User: A glutamate on one of the target's helices faces the heavy chain of this antibody Fv. The target is a Nudix hydrolase domain-containing protein from Chromobacteriaceae.

Target sequence: MGDRRLAVARFCFPGGQLEEFGQCEAGLPLPAAQRKQRASIVIIENGRLLLMRRVKPGKEYYVLPGGNIKRNETPAMACVRETREETGLNVWLEEGPLCVLESESRTEHVFVAREHRGMLRLGGPELAKLSPDNHYELVWLDAEALAMVKLRPKSLRPHCLARLGAVDGTRA

Starting Fv: VH: EVQLQQSGPELEKPGASVKISCMASGYTFTNHAINWVKQSNGKSLEWIGNILPGYGVIRYNQKFKDKATLTVDKSSSTAYMQLKSLTSEDSAVYYCARRGNPGLPDDAFQYWGQGTSVTVSS VL: DIVMTQSPATLSVTPGDRVSLSCRASQSVGDFLHWYQQKSHESPRLLIKYASESGIPSRFSGSGSGSDFTLSINSVEPEDVGVYYCQNTNSYVLTFGSGTKLEIK

The two are predicted to dock like this:
């Protein structure tokens, strides 16, 4: 009785006291929990977006910094933790995610840094994987470059471009 | 083979508007931003902003955001800059420019239009 | 905005001289600094990318990083007359220096 209702209350509203809201089975959000949950971050500085460039034999592509959400972590908490681990940056997020992207195997929660501080450096598991055949680096791309590169997932591109256009004082 | 061909000289009165064109050829127009640069008094260079035609992403130098409007016509591979509420301070040569390589890392302006002279006189 | 300061404003030289043109940024631009040459009645022309990438022609070279940059011409030729600009691309607003006019005595 309690566990299902508490989970549903988180999705309904602040102060969540409505038993009739559970359009999923009462109290348990199940389908998204089976997909791998990732959190990633949009950090913009000087009109440029921070990305991880990955180069492997025959492949070059770009992803947002981020990683898997651990048990007992909100997506926002995971975003802040993964960002510090991978980039060395401490971030303060805008309220709520920019977008949530679904695929067959993954749910990706994309956040935007309202503010970031610290010294940029490659860290975490990506640092341990560096080799002549497996190159990882942090790069800053402007909108023109972002339009041309292989971004994964591809569905991120319109969201990221909109934020790069908004940096000049226009909110997206 | 990349070419940026700008429209001809403009002579206007204070308070009027003018629209300058920059026709691009020799490359895929939608893949590269068009930058606009003001040259005042034959020397002082100022970046006005840029527009990425394929996605319509626009960046403005804050100084010019209430003066200039950047647009494109993808079907004619032409970028436009409209200057409104003209004053004598708007008298200048205006250039369109493009980066040499849109990939990492090539921020320099390799390609320039020939310039468009705008003269504002009462 | 990052302010780019060039000196001298005008440089009068004799063909064959080795000359240096200064460009200083109000805050670090890393190596995101480019040099342009503008001859009379022409558009600017890119000379040097990223502070020190090879210039064409090879008598042009660049040095510096951060906030202090130099364009060098190791043997000035008469066709080098014009105005030389530095450009910062390490900020949201791209900024140019005030220019150095190179003249032949």
């Amino acid at each position: 009785m309690g566990d299902r209702r508490l989970a549903v209350a988180r999705f309904c509203f602040p102060g969540g006291q409505l038993e009739e809201f559970g359009q999923c089975e009462a109290g348990l959000p199940l389908p998204a929990a089976q997909r791998k949950q990732r959190a990633s971050i949009v950090i913009i500085e000087n009109g440029r977006l921070l990305l991880m460039r990955r180069v492997k034999p025959g492949k070059e592509y770009y992803v947002l910094p981020g990683g898997n959400i651990k048990r007992n972590e909100t997506p926002a908490m995971a975003c802040v933790r993964e960002t510090r681990e991978e980039t060395g940056l401490n971030v303060w997020l805008e309220e709520g995610p920019l977008c949530v992207l679904e695929s067959e195997s993954r749910t990706e929660h994309v956040f935007v840094a309202r503010e970031h501080r610290g010294m940029l450096r490659l860290g975490g598991p990506e640092l341990a994987k560096l080799s002549p055949d497996n190159h990882y680096e942090l790069v800053w791309l402007d909108a023109e470059a972002l339009a041309m590169v292989k971004l994964r997932p591809k569905s991120l591109r319109p969201h990221c471009l909109a934020r790069l256009g908004a940096v000049d004082g226009t909110r997206a | 083979e990349v070419q940026l061909q700008q429209s001809g000289p403009e002579l206007e009165k204070p308070g009027a508007s003018v629209k300058i064109s920059c026709m691009a050829s020799g490359y895929t127009f939608t893949n590269h931003a068009i930058n606009w640069v003001k040259q005042s008094n034959g020397k002082s260079l100022e970046w006005i902003g840029n527009i990425l035609p394929g996605y319509g992403v626009i960046r403005y130098n804050q100084k010019f955001k209430d003066k200039a409007t950047l647009t494109v016509d993808k079907s004619s591979s032409t970028a436009y800059m409209q200057l409104k509420s003209l004053t004598s301070e708007d008298s200048a040569v205006y250039y369109c420019a493009r980066r040499g390589n849109p990939g990492l890392p090539d921020d320099a302006f390799q390609y320039w239009g020939q310039g468009t002279s705008v003269t504002v006189s009462s | 905005d990052i302010v780019m300061t060039q000196s001298p404003a005008t440089l009068s030289v004799t063909p064959g001289d080795r000359v240096s043109l200064s460009c200083r940024a109000s805050q670090s631009v890393g190596d995101f600094l480019h040099w342009y040459q503008q001859k009379s009645h022409e558009s600017p022309r890119l000379l040097i990318k990223y502070a020190s990438e090879s210039g064409i022609p090879s008598r042009f070279s660049g040095s510096g990083s951060g906030s202090d940059f130099t364009l060098s011409i190791n043997s000035v030729e008469p066709e080098d007359v014009g105005v030389y600009y530095c450009q910062n691309t390490n900020s949201y607003v791209l900024t140019f220096g005030s220019g150095t006019k190179l003249e032949i005595k």

How do they meet?

Model: All structures and binding effects here are computed, not measured. Numbering runs sequentially along each chain. That glutamate, target Glu144, joins Asp142 in salt bridges with heavy Arg99. Heavy CDR-H2 lies against target Ala143, Ala147 and Leu161, while light CDR-L3 reaches target Arg48. The parent is always the best design so far.

User: What does heavy p.Leu52His + p.Arg99His do?

Model: It ranks far lower, with no reliable pose. In the parent, Leu52 rests against target Ala143 and Glu144. Histidine is more polar than leucine, and probably too short and weakly charged to replace Arg99.

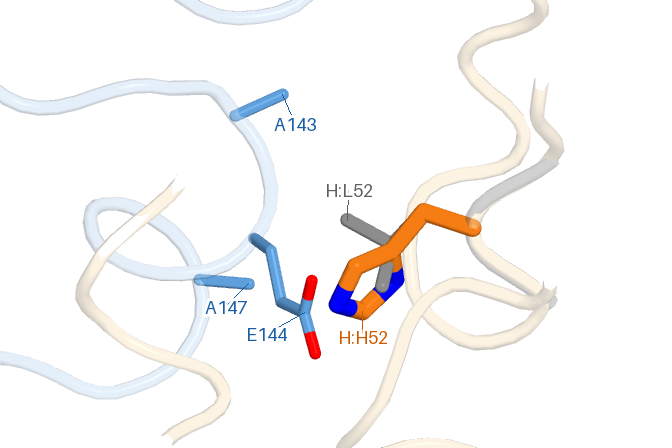
Heavy p.Leu52His overlaid on the parent's pose near Ala143 and Glu144, with the old side chain gray, the new orange and target residues blue. The close-ups each come from a single predicted structure, whose polar contacts are dashed; the discussion ignores those that don't recur across predictions.

User: And heavy p.Leu52Phe + p.Tyr55Arg?

Model: This variant also ranks far lower and cannot be placed with confidence. Tyr55 normally covers target Ala147, Arg157 and Leu161. Arginine there might repel Arg157, or phenylalanine might crowd the helix.

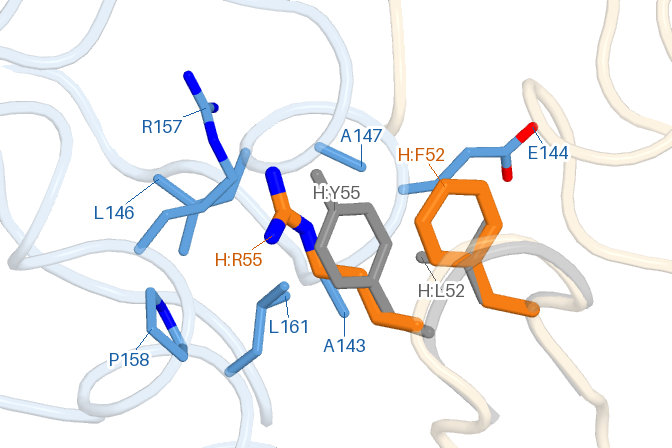
Heavy p.Leu52Phe + p.Tyr55Arg overlaid on the parent's pose near target Glu144, Arg157 and Leu161.

User: What about heavy p.Leu52Ile + p.Gly103Leu?

Model: It ranks far higher and becomes the parent. Ile52 keeps leucine's contacts. In CDR-H3, where glycine had no lasting contact, Leu103 meets target Met148, plausibly burying nonpolar surface. Heavy Pro102 gains a backbone hydrogen bond with target Ala145, and heavy Pro105 settles against Arg48 and Asp142. Heavy Asp107 loses its salt bridge to Arg48, and light Asn90 its hydrogen bonds.

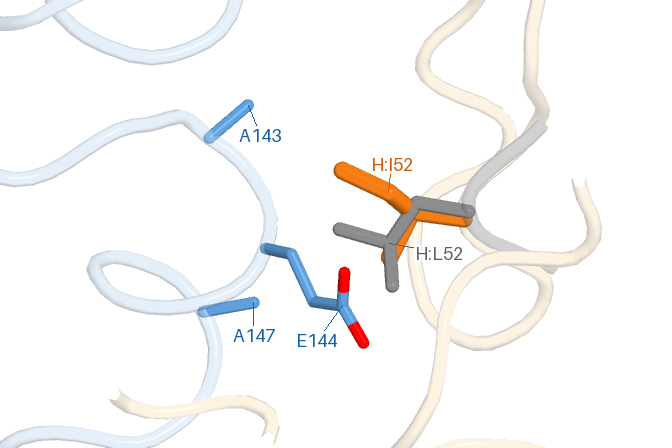
Heavy p.Leu52Ile beside target Ala143, Glu144 and Ala147.

User: How does heavy p.Arg99Lys + p.Leu103Gly fare?

Model: Far lower in rank. Lysine preserves the salt bridges but not the packing against target Glu144, and glycine gives up Met148, only grazing Ala145. Either loss could matter.

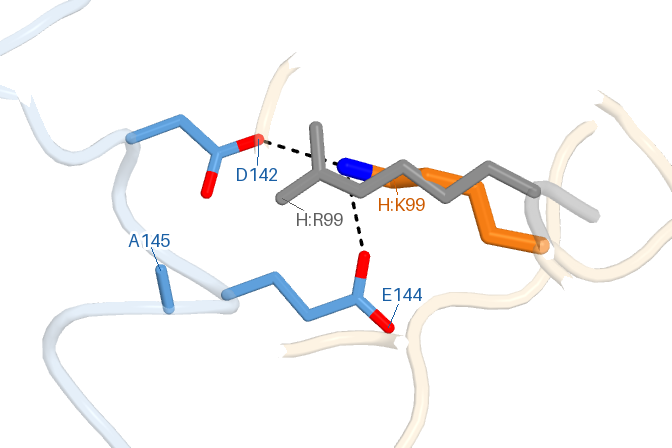
Heavy p.Arg99Lys beside target Asp142 and Glu144.

User: And heavy p.Asp106Ser + light p.Asn90Val?

Model: The pair ranks higher and is carried forward. In CDR-H3, Ser106 replaces a salt bridge to target Arg48 with a hydrogen bond. Light Val90, like asparagine, only brushes Asn46 and Arg48. The backbone of heavy Pro105 now bonds to Arg48, and heavy Val57 reaches target Gly165. Arg48 seems well served by neutral partners.

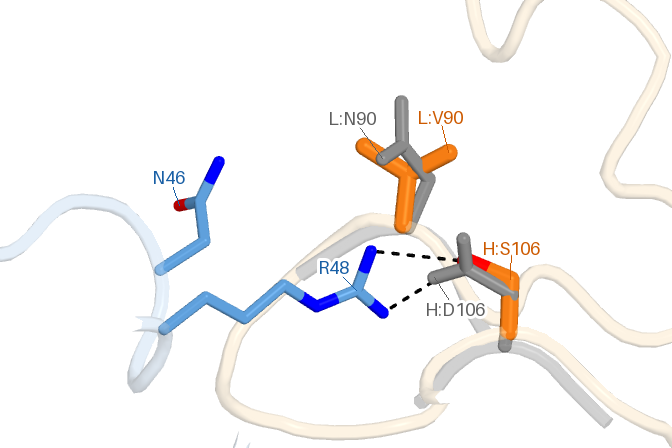
Heavy p.Asp106Ser + light p.Asn90Val near target Asn46 and Arg48.

User: What happens with heavy p.Ser106Phe + light p.Ser91Asp?

Model: The ranking falls far lower, and no dependable pose emerges. Phenylalanine lacks serine's hydroxyl for target Arg48 and may be too bulky. Aspartate also adds charge where light Ser91 skims target Asn46.

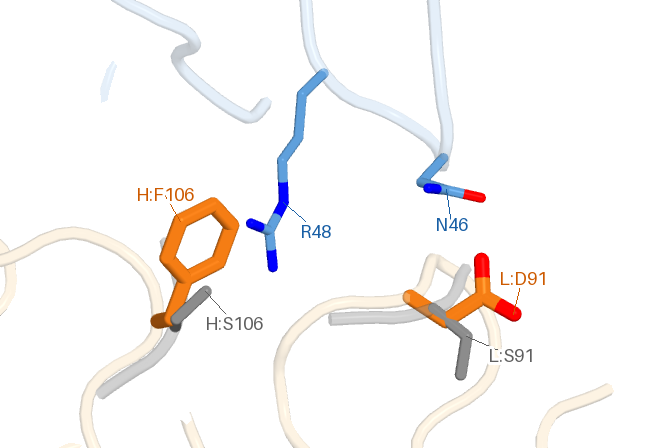
Heavy p.Ser106Phe + light p.Ser91Asp overlaid on the parent's pose near target Asn46 and Arg48.

User: Heavy p.Ile52Gln + light p.Tyr92Arg?

Model: That ranks lower. Gln52 keeps target Glu144 but loses Ala143, which heavy Val57 picks up while leaving Gly165. Light Arg92 retains target Asn46 but not Gly47. Both sites may prefer a less polar side chain.

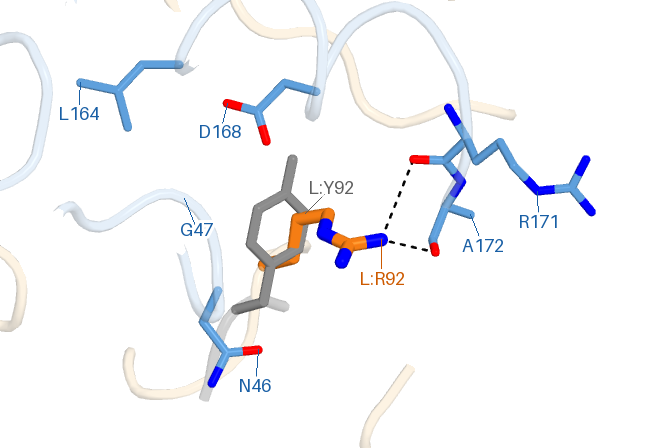
Light p.Tyr92Arg near target Asn46 and Gly47.

User: What about heavy p.Asn31Leu + p.Tyr55Trp?

Model: It ranks about level, so the parent stays. In CDR-H1, Leu31 touches target Met148 as asparagine does. Trp55 covers tyrosine's patch without its hydrogen bond to target Arg157, suggesting that bond is dispensable.

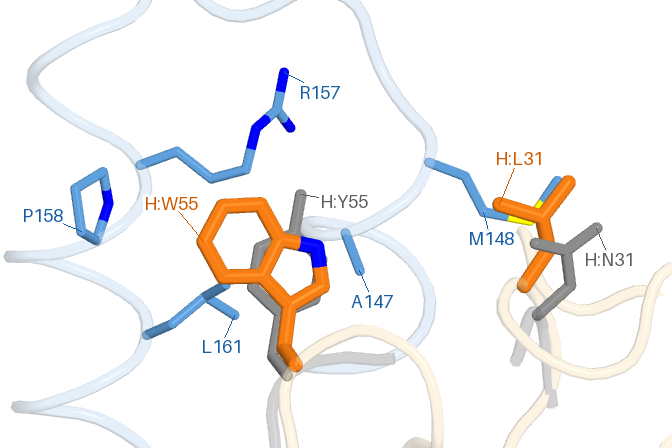
Heavy p.Asn31Leu + p.Tyr55Trp near target Met148, Arg157 and Leu161.

User: And heavy p.Asn31Trp + p.Gly56Asn?

Model: This one ranks lower. Trp31 still just contacts target Met148, while Asn56 loses glycine's backbone hydrogen bond with target Asp168. That stretch of CDR-H2 may depend on glycine's flexibility.

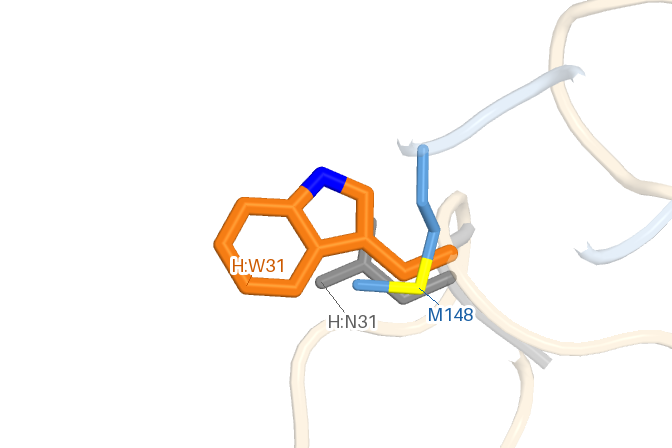
Heavy p.Asn31Trp beside target Met148.

User: How about heavy p.Ile58Leu + p.Arg99His?

Model: It ranks far lower, its pose uncertain. Ile58 bonds to target Ala166 through its backbone, which leucine could also do, so suspicion falls on removing Arg99 from the acidic pair.

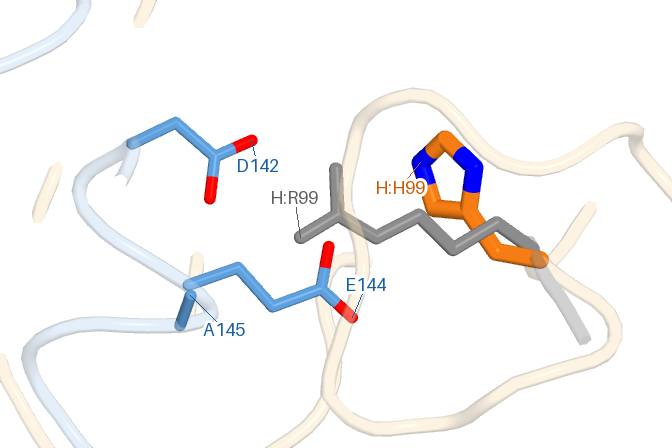
Heavy p.Arg99His overlaid on the parent's pose near target Asp142 and Glu144.

User: What does heavy p.Tyr55Val + p.Pro102Arg do?

Model: The variant ranks lower, and the pose moves. The smaller Val55 keeps target Ala147 and Leu161 but loses Arg157. Arg102 still lies against Glu144 and Met148, without the backbone bond to Ala145. Proline's rigidity may help position that loop.

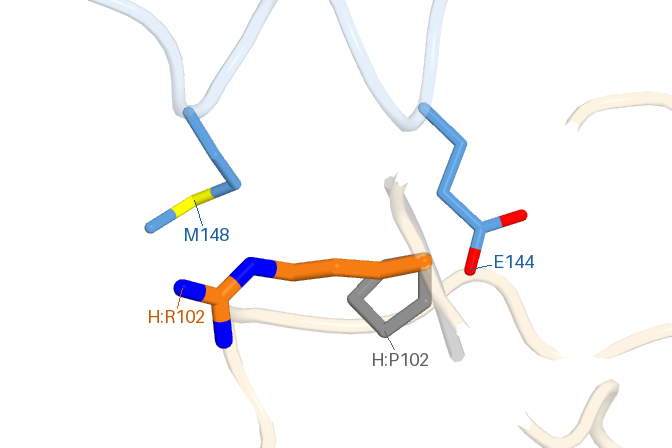
Heavy p.Pro102Arg beside target Glu144 and Met148.

User: And heavy p.Val57Leu + p.Arg59Ser?

Model: It ranks far lower, with no trustworthy placement. Val57 fits against target Leu161 and Gly165, where leucine may be too long. Arg59 makes only glancing contacts, but its charge near target Asp142 could count.

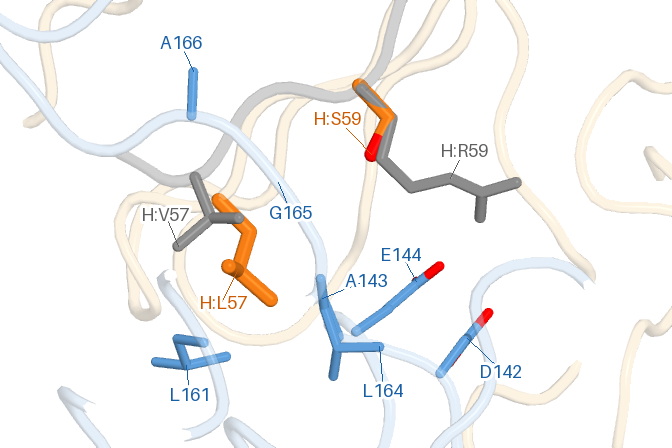
Heavy p.Val57Leu + p.Arg59Ser overlaid on the parent's pose near target Asp142, Leu161 and Gly165.

User: Heavy p.Gly56Leu + p.Arg99Met?

Model: Again it ranks far lower and yields no convincing pose. Uncharged methionine cannot form salt bridges with target Asp142 and Glu144, and leucine may disturb the backbone bond between Gly56 and target Asp168.

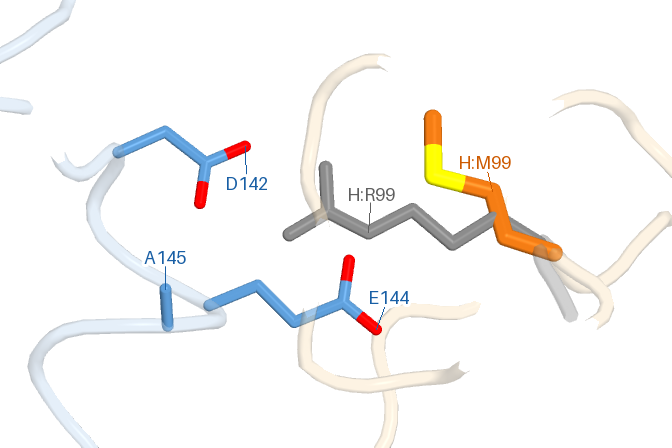
Heavy p.Arg99Met overlaid on the parent's pose near target Asp142 and Glu144.

User: What about heavy p.Ile52Leu + light p.Phe32Lys?

Model: It ranks higher and takes over as parent. Leu52 touches the same residues as isoleucine, and light position 32, in CDR-L1, has no persistent target contact either way. Heavy Val57 trades target Gly165 for Ala143, and heavy Tyr55 loses its hydrogen bond to Arg157. These contacts do not explain the gain.

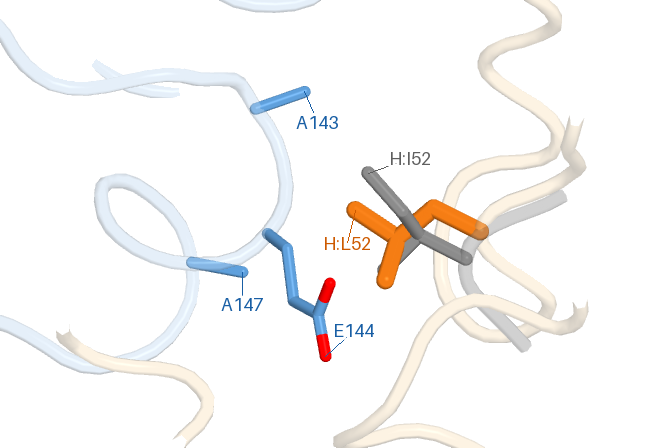
Heavy p.Ile52Leu beside target Ala143 and Glu144.

User: And light p.Val90Lys + p.Ser91Asn?

Model: The rank is essentially unchanged, and the parent stands. Lys90 gains a backbone hydrogen bond to target Arg48, perhaps offset by their like charges. Asn91, like serine, stays at the fringe.

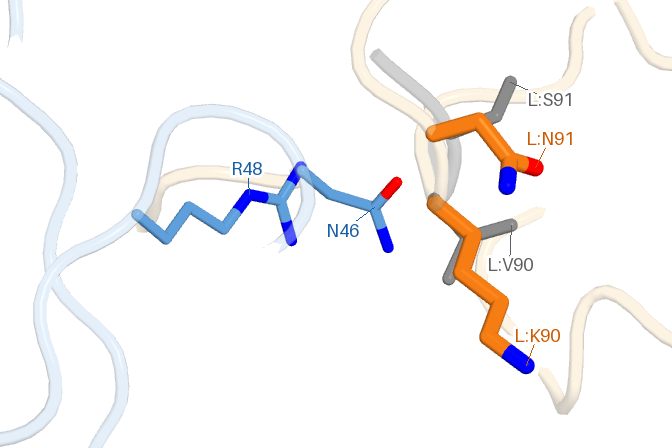
Light p.Val90Lys + p.Ser91Asn near target Asn46 and Arg48.

User: Which design is best overall?

Model: The one carrying heavy p.Gly103Leu + heavy p.Asp106Ser + light p.Phe32Lys + light p.Asn90Val. It ranks far higher than the start, with a confidently predicted interface.

Its sequence: VH: EVQLQQSGPELEKPGASVKISCMASGYTFTNHAINWVKQSNGKSLEWIGNILPGYGVIRYNQKFKDKATLTVDKSSSTAYMQLKSLTSEDSAVYYCARRGNPLLPSDAFQYWGQGTSVTVSS VL: DIVMTQSPATLSVTPGDRVSLSCRASQSVGDKLHWYQQKSHESPRLLIKYASESGIPSRFSGSGSGSDFTLSINSVEPEDVGVYYCQNTVSYVLTFGSGTKLEIK

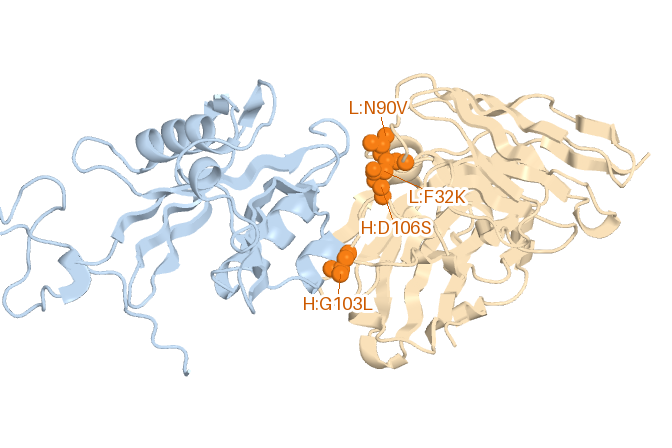
The final complex, with the target pale blue, the binder pale orange and side chains differing from the start as orange spheres.

User: What does this target want from a binder?

Model: Every variant pairs edits, so individual preferences are inferences. The predictions favor arginine at heavy 99 for target Asp142 and Glu144, leucine at heavy 103 for Met148, and proline at heavy 102 beside them. Along CDR-H2, they favor leucine or isoleucine at 52, an aromatic at 55, glycine at 56 and valine at 57. Target Arg48 suits heavy Pro105, a small hydrogen-bonding side chain at heavy 106 and the backbone of light Thr89, while light Tyr92 covers target Asn46 and Gly47.

They disfavor replacing heavy Arg99, removing heavy Leu103, putting polar or aromatic side chains at heavy 52, and adding bulk at heavy 56, 57 or 106.